# Side-chain swaps in a minibinder against a DUF4097 protein

The target is a DUF4097 domain-containing protein from Nocardiaceae.

Target sequence: MFTFATPEPISVVVDVLSAHVTVRATERADTVVHVRPSDAAETADIRAVERTVVDFTAGTLTVRTPKSWRTYTPFGGNPSIELTVEVPTGSQVKATAAVGDLTVAGESGRCELEISSGDITVERPRDAVTAKTSMGAIRVGEAVRGVLRLETGMGDLTVGVDPRSAVVMDTTAHTGDVRNRLNPVEPAGKDAVQVIARTGMGNVSVHHVAGTR

Starting binder sequence: GLKVDVEIDERFYRLVVEADGVRIVFEFEKGRISAQEVERGFKELLKLAVRIYVDPEIGKLSRDELKELFEEELRRIGIDPSLVKIEFSPISR

All structures and binding changes here come from computation rather than measurement.

## 1. V50G+D55A

Here V50G+D55A lowers predicted binding relative to the starting design. Val50, in the binder's first helix, rests against target Leu17 and Ala98, and glycine loses both contacts. Binder loop position 55 has no stable contact before or after. The pose shifts, and binder Val6 and Phe42 lose target Met135. Removing the valine side chain is a plausible cause, but the swaps are not separated. Neither is kept.

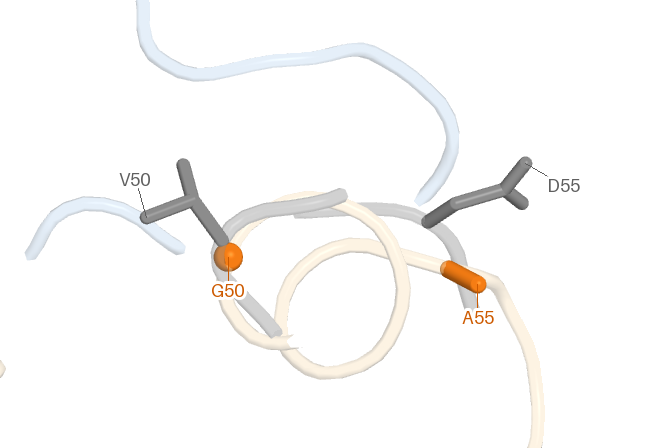
V50G+D55A with the old binder overlaid on the new pose, old side chains gray and new ones orange; target residues, otherwise blue, are too distant to appear. Each close-up shows one of several predicted models, with close polar atoms joined by dashes; the description keeps to bonds found in a majority of the models.

## 2. F42V

Predicted affinity with F42V falls far below that of the current lead, still the starting design. Phe42, in the binder's first helix, lies against target Met135. Valine may be too small to fill that space, but the variant has no reliable modelled pose, so its contacts are unknown.

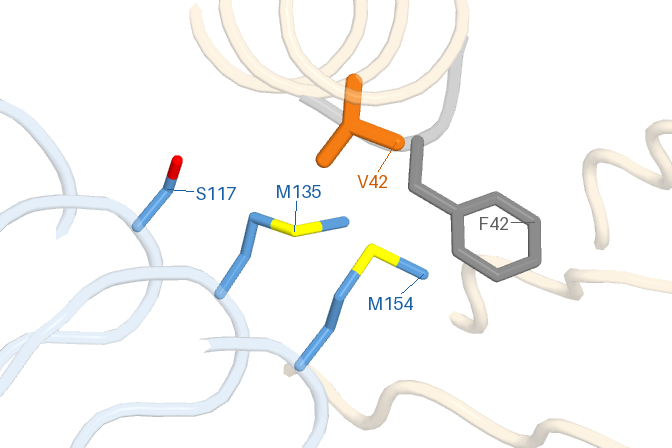
F42V with target Ser117, Met135 and Met154.

## 3. E39I

In the E39I variant, modelled recognition of the target is about the same. Glu39, in the binder's first helix, only grazes target Met154, whereas isoleucine settles against it. The added nonpolar contact brings no clear benefit, and the swap is not kept.

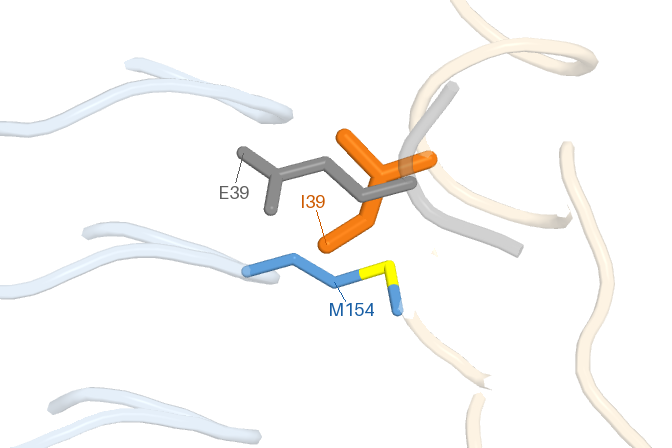
E39I with target Met154.

## 4. R32K+V54I

R32K+V54I raises predicted binding and becomes the current lead. Binder loop position 32 makes no lasting target contact with either residue. In the first helix, position 54 trades target Leu17 for Trp69, whose broad ring suits a larger hydrophobic partner. That makes V54I the likelier contributor, though the pairing leaves credit unsettled.

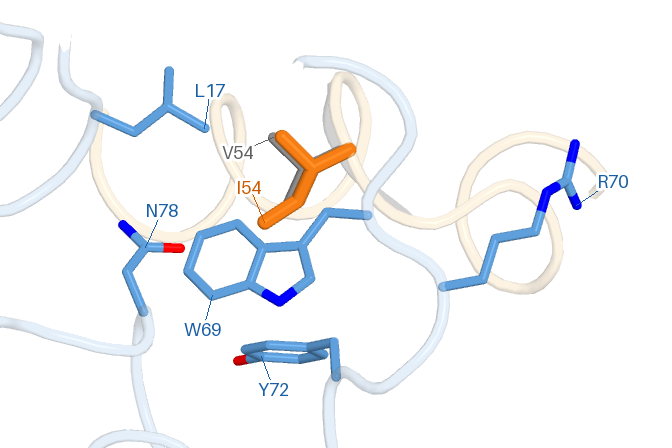
V54I with target Leu17, Trp69, Arg70, Tyr72 and Asn78.

## 5. A35S

Computed affinity with A35S shows no real departure from the current lead. Both small side chains, in the binder's first helix, touch target Met201. Elsewhere, binder Arg51 loses a hydrogen bond to the backbone of target Pro74, and binder Ile54 loses target Trp69. The contacts do not explain why this costs so little. Ala35 stays.

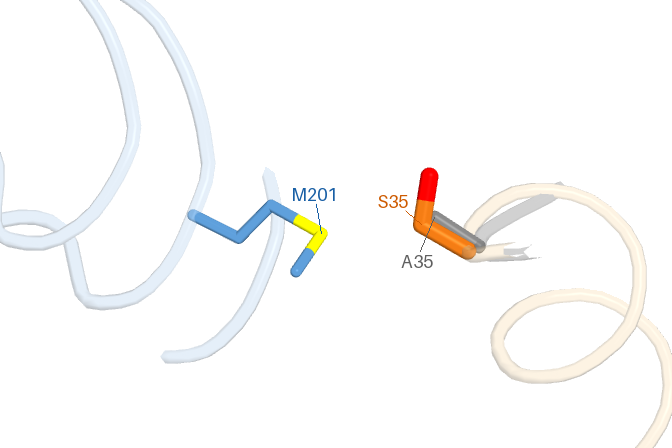
A35S with target Met201.

## 6. E39L

In the E39L variant, predicted recognition is better, and the swap joins the current lead. Glutamate only brushes target Met135 and Met154, while leucine packs against both. Binder Ile8 also gains target Met154 and Gly200. Isoleucine reached only Met154 in the starting design, so shape probably matters as well as hydrophobicity.

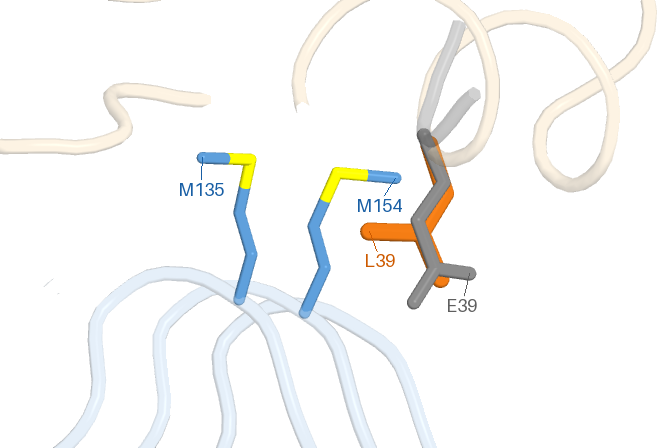
E39L with target Met135 and Met154.

## 7. E68R

Here E68R keeps predicted binding roughly steady and is not carried forward. Position 68, in the binder's third helix, has no persistent target contact with either side chain, which probably explains why reversing its charge matters little.

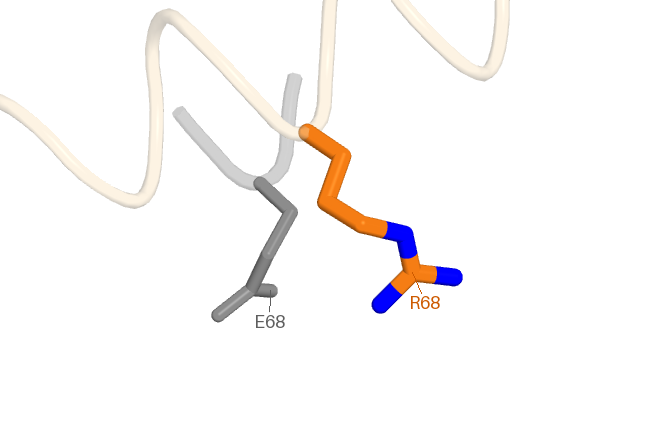
E68R, with no target residue near enough to show.

## 8. F42L

Expected affinity with F42L declines sharply from the current lead. Leucine still touches target Met135, so the contacts alone do not explain the drop. Together with F42V, this suggests that binder position 42 needs the bulk or flat shape of the aromatic ring, perhaps partly to support the binder's own fold.

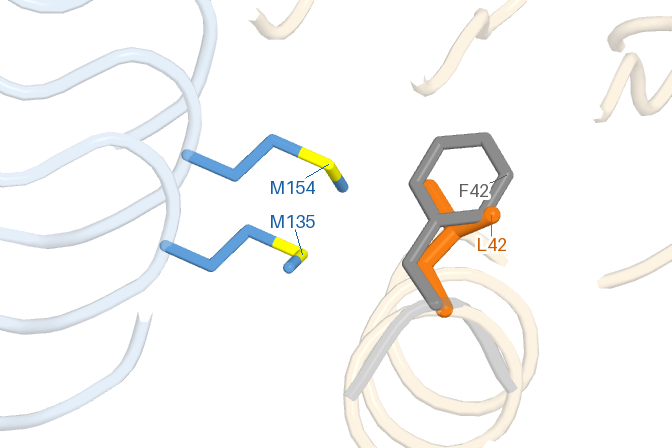
F42L with target Met135 and Met154.

## 9. D5R+I54S

In the D5R+I54S variant, modelled recognition is poorer. Asp5, in the binder's first strand, lightly touches target Lys132 and Ser134; arginine keeps only the latter and brings positive charge near the lysine. Binder Ile54 packs against target Trp69 and Pro79, whereas serine merely skims Leu17 and Trp69. Either the charge reversal or the lost packing could be responsible.

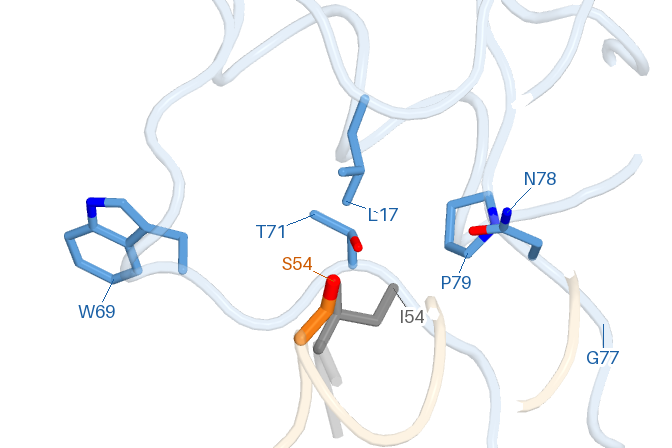
I54S with target residues including Leu17, Trp69 and Pro79.

## 10. D20W+I54H

D20W+I54H greatly lowers predicted binding. Binder loop position 20 has no stable target contact before or after. His54 leaves target Trp69 and Pro79 for Leu17 and Tyr72. Its polar ring may fit less well than isoleucine, but tryptophan could also disturb the binder's loop, so neither swap takes sole blame.

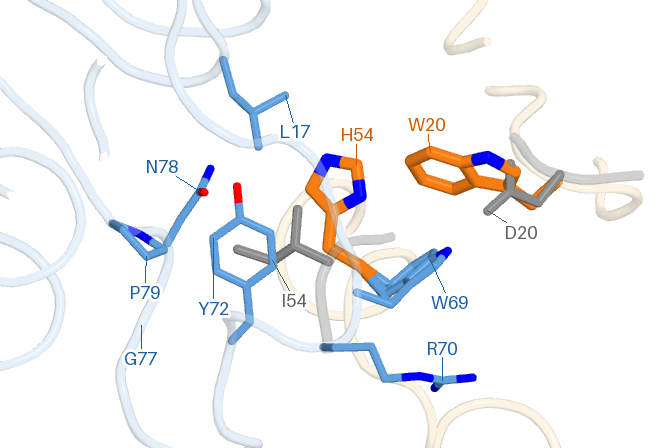
D20W+I54H with target residues including Leu17, Trp69, Tyr72 and Pro79.

## 11. L39F

Computed affinity with L39F drops below the current lead. Phenylalanine retains target Met135 and Met154 and adds Gly136, but binder Tyr13 loses its contact with Met154. The larger ring may crowd the shared surface, gaining a contact at a neighbour's expense. Leu39 stays.

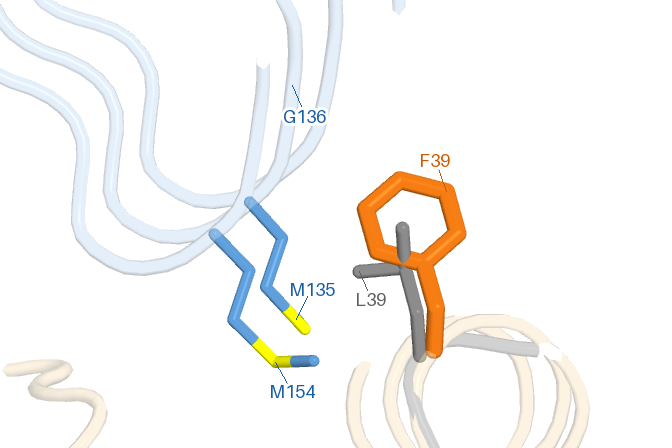
L39F with target Met135, Gly136 and Met154.

## 12. E73Y

In the E73Y variant, predicted recognition improves, and the swap enters the current lead. Glu73, in the binder's third helix, has no lasting target contact. Tyrosine lies against target Phe75 and hydrogen-bonds to the Pro74 backbone, a good match for a side chain with both a ring and a hydroxyl.

Binder Arg51 also gains hydrogen bonds to target Thr71 and the Phe75 backbone, while binder Lys47 loses target Val99. Fuller engagement of the target loop around Phe75 probably outweighs that loss.

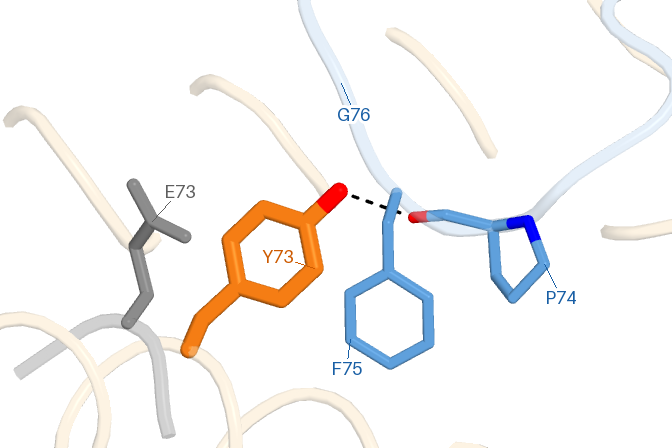
E73Y with target Pro74, Phe75 and Gly76.

## 13. I54S

Here I54S, now on its own, lowers modelled binding. Binder Ile54 packs against target Trp69 and shares a backbone-to-backbone hydrogen bond with it. Serine replaces both with a backbone hydrogen bond to target Ser68. Binder Arg51 also exchanges its bonds to the target backbone at Phe75 and Gly77 for one at Pro74. The new polar contacts apparently cannot make up for what is lost.

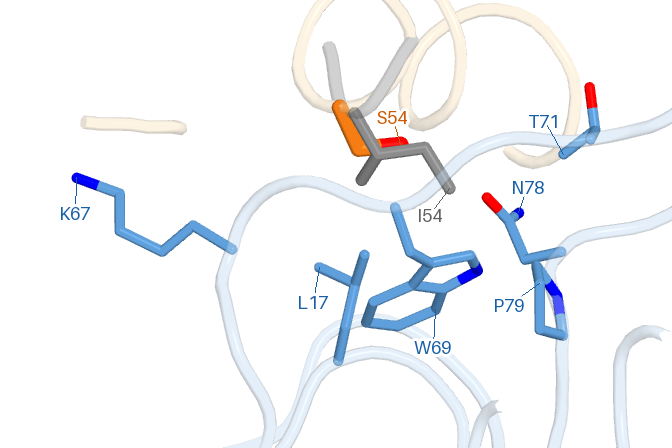
I54S with target residues including Leu17, Trp69, Thr71 and Pro79.

## 14. E72P

Predicted affinity with E72P falls steeply from the current lead. Glu72, in the binder's third helix, leans on target Phe75, and proline loses that contact. Also gone are the salt bridge from binder Asp5 to target Lys132 and the hydrogen bond from binder Arg51 to target Thr71. Proline lacks the backbone amide hydrogen that helices use, so it may distort the helix carrying Tyr73.

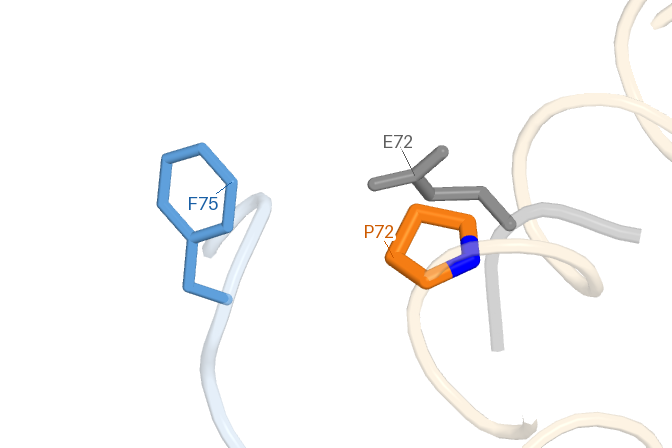
E72P with target Phe75.

## 15. L39M+Y73R

In the L39M+Y73R variant, computed recognition is far poorer. Binder Met39 keeps target Met154 but loses Met135. Binder Arg73 gives up target Pro74 and Phe75 and only grazes Asn78. The losses spread: binder Ile54 parts from target Trp69, and binder Glu72 from target Phe75. This variant alone cannot divide the cost between the swaps.

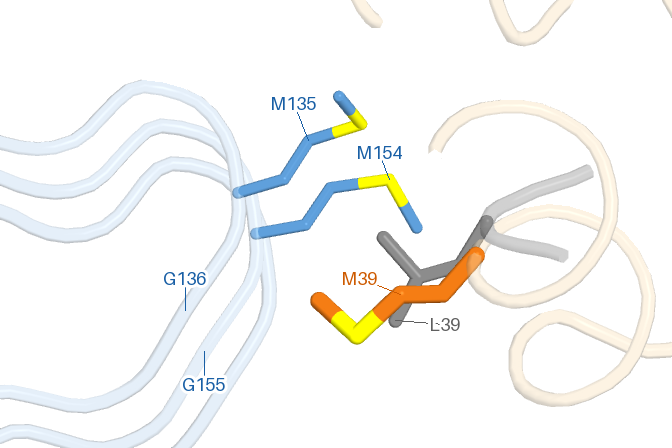
L39M with target Met135, Gly136, Met154 and Gly155.

## 16. Y73R

Y73R alone lowers predicted binding, so Tyr73 stays. Arginine holds no stable target contact, forfeiting tyrosine's ring packing and hydrogen bond. Binder Arg51 loses target Thr71, and binder Ile54 no longer packs against target Trp69. The decline is smaller than with L39M+Y73R, suggesting that methionine adds its own cost in that pair.

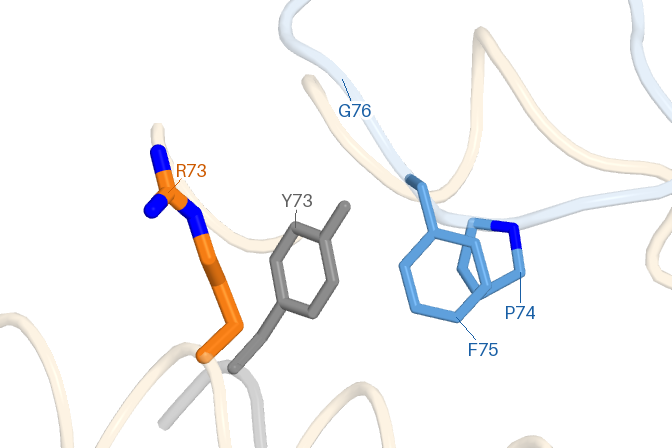
Y73R with target Pro74, Phe75 and Gly76.

## The final design and what the target wants

The best design overall carries R32K+E39L+V54I+E73Y. It is predicted to bind far better than the start, and its interface is modelled with confidence.

Final binder sequence: GLKVDVEIDERFYRLVVEADGVRIVFEFEKGKISAQEVLRGFKELLKLAVRIYIDPEIGKLSRDELKELFEEYLRRIGIDPSLVKIEFSPISR

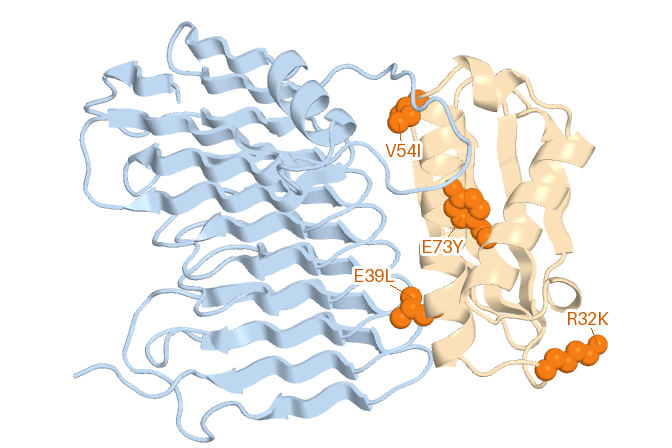
The whole final complex, with the target pale blue, the binder pale orange and the side chains changed by R32K+E39L+V54I+E73Y as orange spheres.

The predictions favor well-fitted hydrophobic side chains over target Met135, Met154 and Met201. On the binder, that means phenylalanine at 42 and leucine at 39, while position 35 accepts alanine or serine. Binder Val6, Tyr13, Leu15 and Leu46 also cover this surface, though none is varied. Nearby, binder Asp5 pairs with target Lys132.

Along the target loop from Trp69 to Asn78, the predictions favor packing combined with hydrogen bonds. The binder offers a nonpolar isoleucine at 54 for target Trp69, and tyrosine at 73 for target Pro74 and Phe75. Binder Arg51 and Asp55 supply further hydrogen bonds, and Val50 and Glu72 add packing.

The predictions disfavor smaller aliphatic residues at binder position 42, phenylalanine and probably methionine at 39, serine at 54, proline at 72 and arginine at 73. V50G, D55A, D5R, D20W and I54H appear only in unfavorable pairs, so they call for caution, but their individual effects remain unknown.